Reading a nanobody's interface with an ABM domain, one substitution at a time

The starting design is a nanobody of 115 residues, modelled against an ABM domain-containing protein.

Target: MPIARYWVVKTGGNEVTEDMVNVWKENFLDYAMQNGCLRGALVADDERIIAVSMWPDMAALEAVVESDHYSVIGEAVGASWGAGGIDLSEDIEFVCNGDVLAMMVPGGM

Starting design: QVQLVESGGALVQPGGSLRLSCAASGFSIDDKLLRWYRQAPGKEREWVAGMRALSGTLSYEDSVKGRFTISRDDARNTVYLQMNSLKPEDTAVYYCNVKGFFEYWGQGTQVTVSS

Co-folded model of the target and the binder:
């Protein structure tokens, strides 16, 4: 069963910059897509940044989040977002991983 | 700030039991790979036990299977290692490791098994 992951971070009123988006995309999303991620998005409003990713199963997601490279990504993203005022060691509000119970996409998914 | 602090290490006789605790502060242990390692004098640090990040699947090094149990208390944000039927070969500094987007290590706690 597909898994959706929501990784939710408080902005603390800081703006989400193009550099922050690019560092997340080029580090996390590129790696995730090479390692079984089906799709992903980074969304934000004034209060939160949410990284959304979808995976074929928990095992695929688990392998990525346990990998050494995931921690390498954590350091890179942490430095970029930290320069923007968002301390990922403290500002993560929650992480949710759940079964996708219903979904529709153009073209039959 | 962000810390992992092990406690519970002691001198015990062969056949005894100990419970090690690893208290996390500044971050949640939820959604993380939880592991215990140990390092005996003059040896490399070796993996002992683990709990998978999402599934919670438990795993153990062969020499400790049936004697050691890794567990967690989410309310206390704490990882445990219950060690039963201790042997002199279990003498080591025991380290807690929590791995996710960031990876953290504790300072270690000494376990000595001797008559």
């Amino acid at each position: 069963m597909p898994i959706a992951r929501y990784w939710v971070v408080k902005t603390g009123g800081n703006e989400v910059t193009e550099d922050m988006v690019n560092v997340w995309k080029e580090n996390f999303l590129d790696y995730a897509m090479q390692n079984g991620c089906l799709r992903g998005a980074l969304v934000a409003d004034d209060e939160r940044i949410i990284a959304v990713s979808m995976w074929p199963d928990m095992a695929a997601l688990e392998a990525v989040v346990e990998s050494d490279h995931y921690s390498v990504i954590g350091e890179a993203v942490g430095a970029s977002w930290g320069a923007g005022g968002i301390d990922l060691s403290e500002d993560i509000e929650f992480v949710c991983n759940g079964d996708v119970l219903a979904m529709m996409v153009p073209g039959g998914m | 700030q962000v810390q992992l602090v092990e406690s519970g290490g002691a001198l015990v006789q062969p056949g005894g039991s100990l419970r090690l605790s690893c208290a996390a502060s500044g971050f949640s242990i939820d959604d993380k790979l939880l592991r215990w390692y140990r390092q005996a004098p003059g040896k490399e640090r070796e993996w002992v036990a683990g709990m998978r990040a999402l599934s919670g699947t438990l795993s153990y090094e062969d020499s400790v299977k049936g004697r050691f149990t890794i567990s967690r208390d989410d309310a206390r944000n704490t990882v445990y290692l219950q060690m039963n039927s201790l042997k002199p070969e279990d003498t080591a500094v025991y380290y807690c490791n929590v791995k996710g987007f960031f990876e953290y290590w504790g300072q270690g706690t000494q376990v000595t098994v001797s008559s």

Residues are numbered sequentially along each chain, without an antibody numbering scheme. All structures and binding changes here come from computer prediction, and none from the lab.

The binder's CDR2 loop lies along the target helix carrying M58, L61, E62 and E66. From CDR3, K99 pairs with target D68, while F101 and F102 rest against the next helix and target L88. In CDR1, D31 forms a salt bridge with target R5, and L33 leans on target E66. Each step makes one substitution in the best design so far and is compared with that design.

Does S55K, in the binder's CDR2, weaken binding? Prediction: yes, it does. Serine hydrogen-bonds to target E62 through both its backbone and its side chain. Lysine keeps the backbone bond and lies against target M58 and E62, but forms no salt bridge. The short hydroxyl probably suits this glutamate better than a long, flexible positive group.

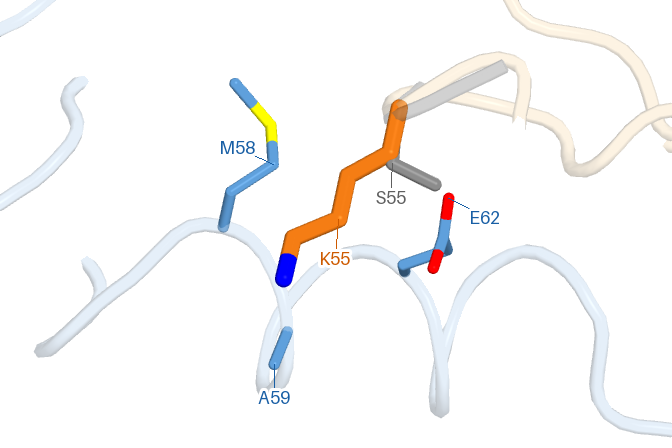
S55K beside target M58, A59 and E62, with the old side chain gray, the new one orange and target residues blue. Each close-up shows one of several predicted models, with close polar atoms joined by dashes; only those that persist from model to model count as bonds in the text.

Does L33N, in CDR1, help or hurt? Prediction: it hurts badly. Leucine rests against target E66, and asparagine keeps that contact while adding a hydrogen bond to the E66 backbone. However, binder A53 loses its hold on E66, and binder R52 no longer nestles against target E62. The new polar bond seems to come at the cost of CDR2's fit.

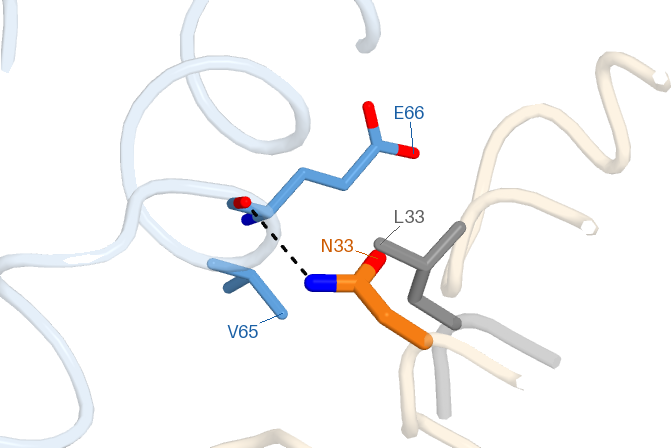
L33N with target V65 and E66.

Before G100T goes on an order sheet, does this CDR3 substitution hurt binding? Prediction: yes, binding suffers greatly. The glycine backbone hydrogen-bonds to target S71. Threonine loses that bond and only grazes target V65, Y70 and S71. Having no side chain may be what lets the loop come so close to the helix.

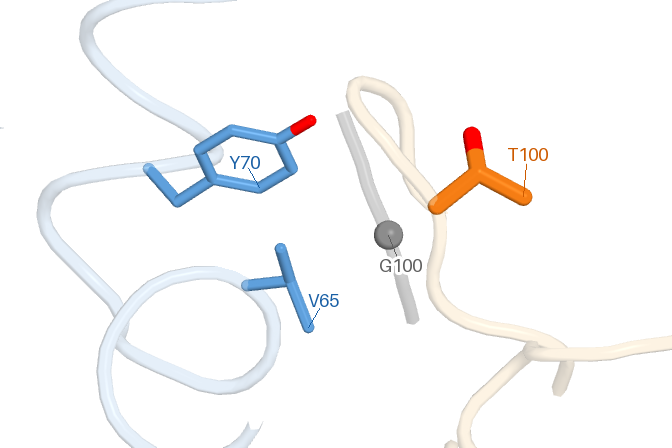
G100T with target V65 and Y70.

Does S55I leave the target bound more firmly than the best design so far does? Prediction: no, far less firmly. The binder can no longer be placed with confidence, so there are no new contacts to read. Like lysine, isoleucine lacks the hydroxyl that bonds to target E62, and its branched, nonpolar side chain is probably an even poorer neighbor for that charge.

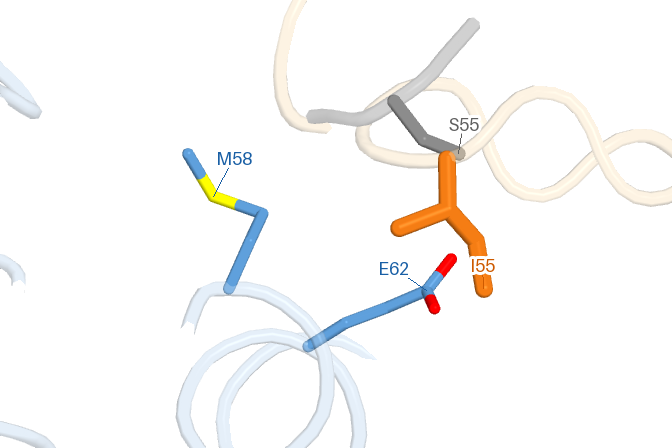
S55I with target M58 and E62.

Does F27L, in CDR1, weaken binding? Prediction: yes, sharply. Phenylalanine only brushes target S89, yet with leucine the position of the binder becomes uncertain. So faint a contact does not explain the loss. This ring often supports the shape of CDR1 in antibodies, and it may do so here.

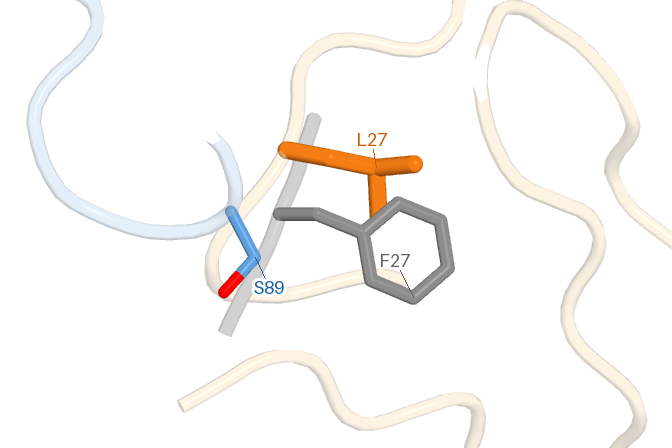
F27L with target S89.

Does R52S, in CDR2, help or hurt? Prediction: it helps. Arginine lies against target E62 and E66 and makes salt bridges with both, whereas serine hardly reaches either. The contacts alone would suggest a loss. Perhaps the bulky arginine crowds the loop, and exposed salt bridges often add little because water competes for the charges. R52S is carried forward.

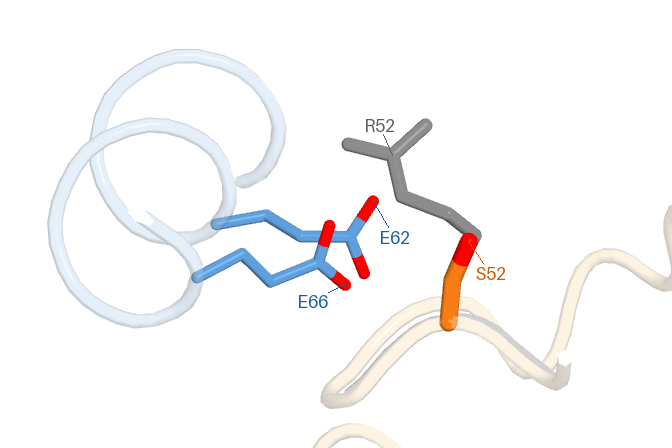
R52S with target E62 and E66.

Would ordering the design with G56R, also in CDR2, cost any binding? Prediction: no, it is essentially neutral. Glycine and arginine alike only skim target E62. Elsewhere, binder S52 gains a hydrogen bond to E62 and binder D31 loses one to target N97. The added charge finds no firm partner, and glycine stays.

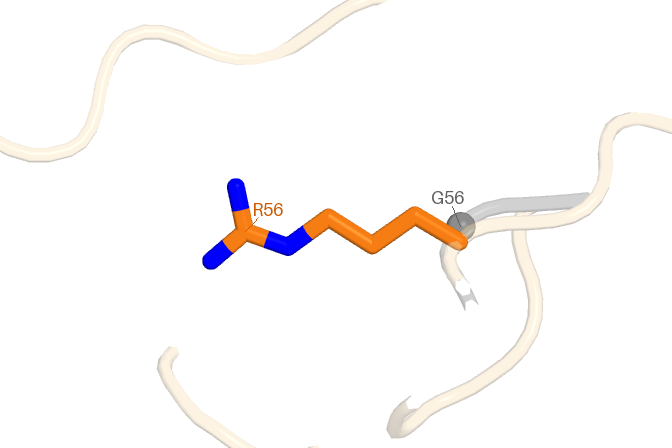
G56R, with no target residue close enough to be drawn.

Is the target held more firmly after L54I, in the same loop? Prediction: yes, more firmly. Both side chains sit against target M58, L61 and E62, with a backbone hydrogen bond to E62. Isoleucine gives up contact with target V65 and reaches N97 on a strand. Its earlier branch point may fit this largely nonpolar patch better. L54I joins R52S in the best design so far.

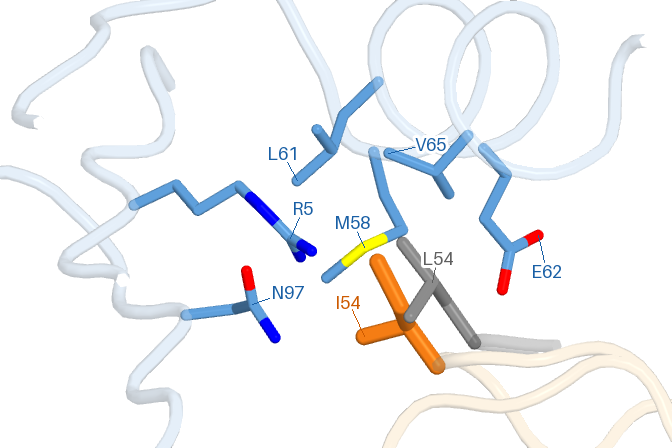
L54I with target R5, M58, L61, E62, V65 and N97.

Does E103H, in CDR3, weaken binding? Prediction: yes, it does. Neither residue has more than a glancing contact with target S71. The visible change is at binder K99, which loses hydrogen bonds to target S71 and the S67 backbone, bonds to the E66 backbone instead, and settles against D68. The glutamate may help organize the loop, though these shifts do not establish the cause.

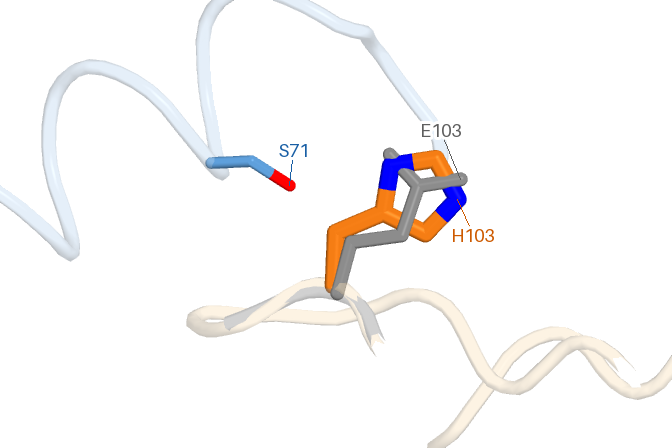
E103H with target S71.

Does K32Y, in CDR1, help or hurt? Prediction: it helps. Neither lysine nor tyrosine steadily touches the target, so the effect is presumably indirect, perhaps through loop support. Binder S52 gains a hydrogen bond to target E62, I54 reaches target V65, and K99 settles against target D68. Meanwhile, binder D31 loses its bond to N97, and K99 loses those to S67 and S71, which suggests they are dispensable. K32Y is kept along with R52S and L54I.

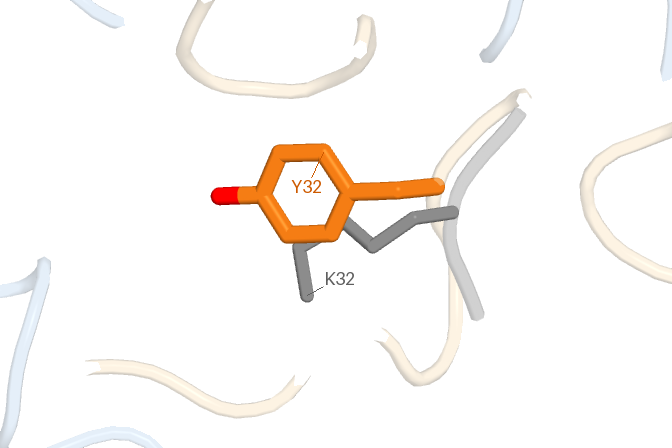
K32Y, with no target residue near enough to be shown.

Before F102K is ordered, does this CDR3 substitution hurt binding? Prediction: yes, binding suffers. The phenylalanine ring covers target G74, L88 and S89. Lysine leaves that surface and merely brushes target S71, while binder I54 slips off target V65. A flexible, charged chain is probably a poor replacement for a flat, nonpolar face.

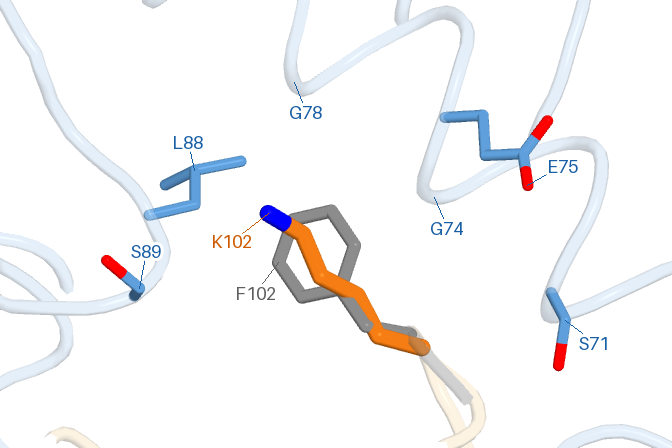
F102K with target S71, G74, E75, G78, L88 and S89.

Does F102V give a firmer hold than the best design so far? Prediction: no, a much weaker one. Valine keeps contact with target L88 and S89 but does not reach G74. Binder D31, K99 and F101 pick up contacts, while S52 loses its bond to target E62 and I54 leaves target V65. Being nonpolar seems insufficient without the ring's reach, although the contacts do not show why valine fares worse than lysine.

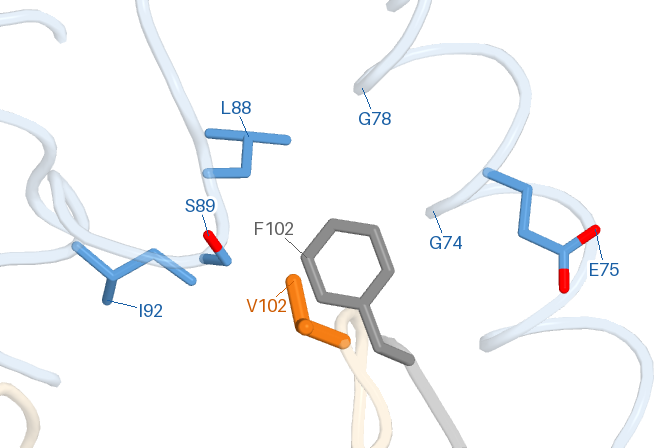
F102V with target G74, E75, G78, L88, S89 and I92.

Does F101D, next door in CDR3, weaken binding? Prediction: yes, severely. Phenylalanine sits among target W7, Y70, G74, V77 and L88, and with aspartate no reliable arrangement of the complex emerges. The likely reason is that a small, charged side chain cannot fill this hydrophobic pocket and is costly to strip of water.

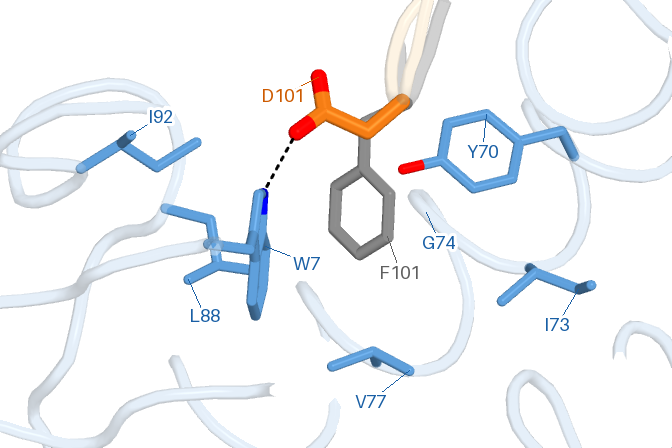
F101D with target W7, Y70, I73, G74, V77, L88 and I92.

Does F102Y help or hurt? Prediction: neither. Tyrosine preserves the ring's contacts with target G74, L88 and S89 and also touches E75. Set beside lysine and valine, this suggests that the aromatic ring is what matters, with room for a hydroxyl but no clear reward for it. Phenylalanine stays.

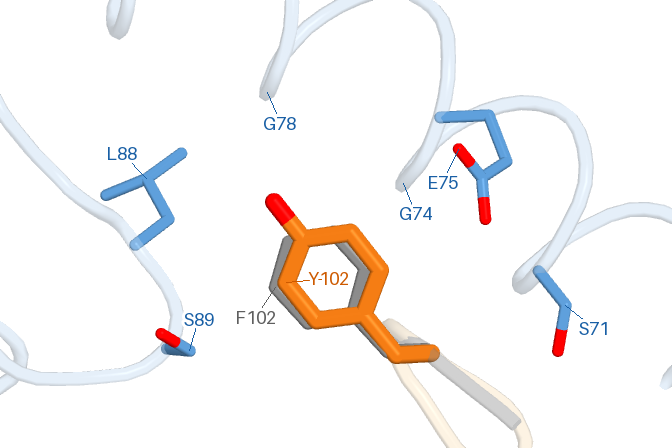
F102Y with target S71, G74, E75, G78, L88 and S89.

If K99D, in CDR3, went on the order sheet, would binding suffer? Prediction: yes, a great deal. Lysine forms a salt bridge with target D68, whereas aspartate puts a negative charge beside it. Binder F101 gains contact with target I73, but G100 loses its hydrogen bond to target S71 and S52 loses its bond to target E62. Repulsion plausibly unsettles the wider interface.

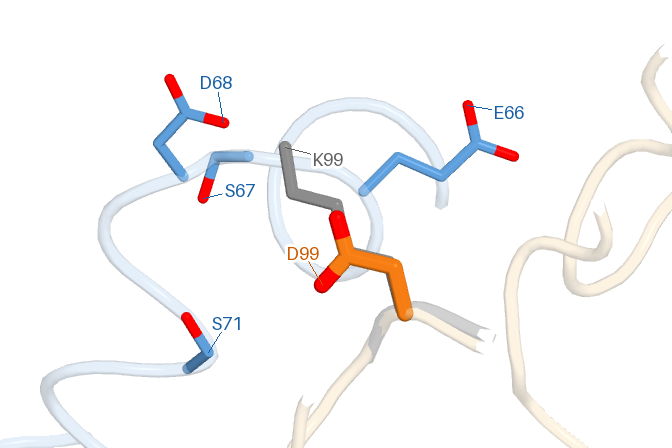
K99D with target E66, S67, D68 and S71.

Now that the design carries L54I and K32Y, does G56R bind the target more firmly? Prediction: no, about as firmly. As before, both residues only just reach target E62. A nearby opposite charge appears to offer little unless the side chains actually pair, and glycine is retained.

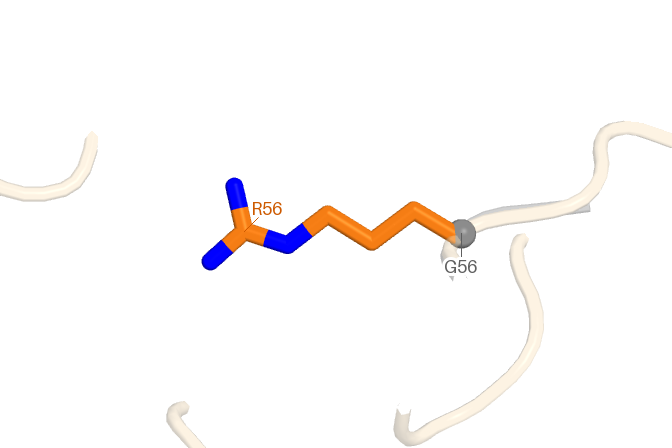
G56R, with no target residue within drawing distance.

Does G100L weaken binding? Prediction: yes, drastically. Glycine supplies the backbone hydrogen bond to target S71, and with leucine the binder has no dependable placement. Polar threonine and nonpolar leucine both fare badly here, which points to a lack of space, or to a backbone shape that glycine adopts most easily.

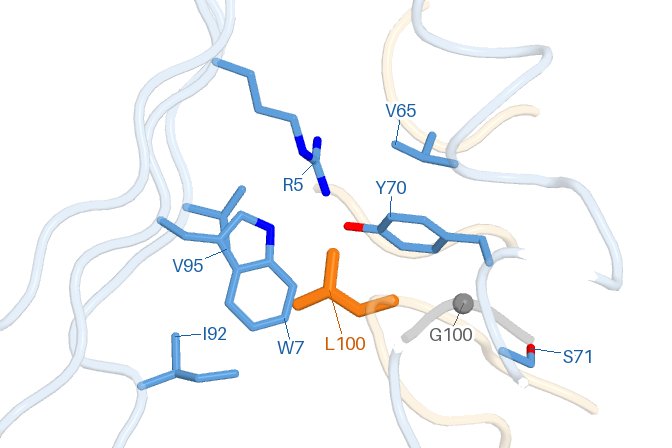
G100L with target R5, W7, V65, Y70, S71, I92 and V95.

Does L33I help or hurt? Prediction: it hurts. Isoleucine rests against target E66 just as leucine does, and binder F101 even gains contact with target I73, so the contacts do not explain the decline. Given the larger loss with asparagine, the position seems to prefer both leucine's nonpolar character and its particular shape.

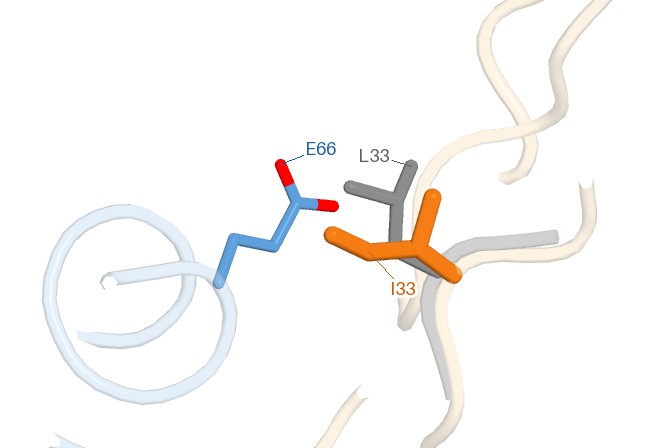
L33I with target E66.

The best design overall carries R52S, L54I and K32Y. It is predicted to bind far better than the starting design, and its interface is modelled with confidence.

Final design: QVQLVESGGALVQPGGSLRLSCAASGFSIDDYLLRWYRQAPGKEREWVAGMSAISGTLSYEDSVKGRFTISRDDARNTVYLQMNSLKPEDTAVYYCNVKGFFEYWGQGTQVTVSS

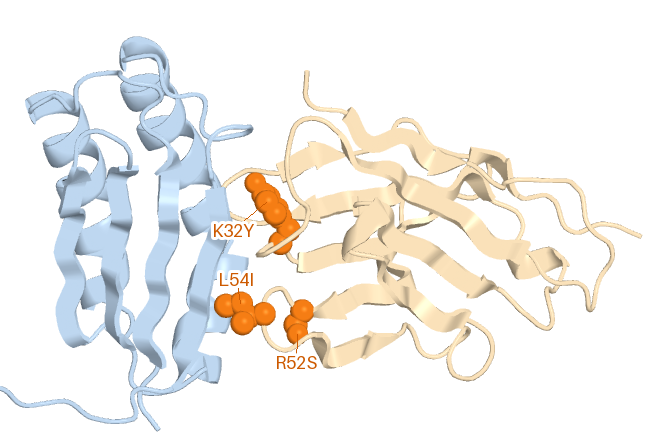
The whole final complex, with the target pale blue, the binder pale orange and side chains that differ from the start as orange spheres.

Against this target, the predictions favor an aromatic pair in the binder's CDR3: F101 in the pocket around target W7, Y70, V77 and L88, and phenylalanine or tyrosine at 102 over target G74, L88 and S89. They favor glycine at 100, bonding to target S71, and a positive K99 opposite target D68. In CDR2, they favor small serines at 52 and 55 bonding to target E62, with I54 against the nonpolar patch of target M58, L61 and V65. In CDR1, they favor leucine at 33, along with F27 and Y32, whose rings may chiefly support the loop. Binder D31 keeps its salt bridge to target R5, though no substitution tests its worth.

The predictions argue against adding a side chain at binder position 100, removing the rings at 27, 101 or 102, placing a negative charge opposite target D68, or swapping E103 for histidine. They also caution against answering the target's glutamates with positive charge by default: lysine at 55, arginine at 56 and the original arginine at 52 are each predicted to do no better than a small, uncharged residue.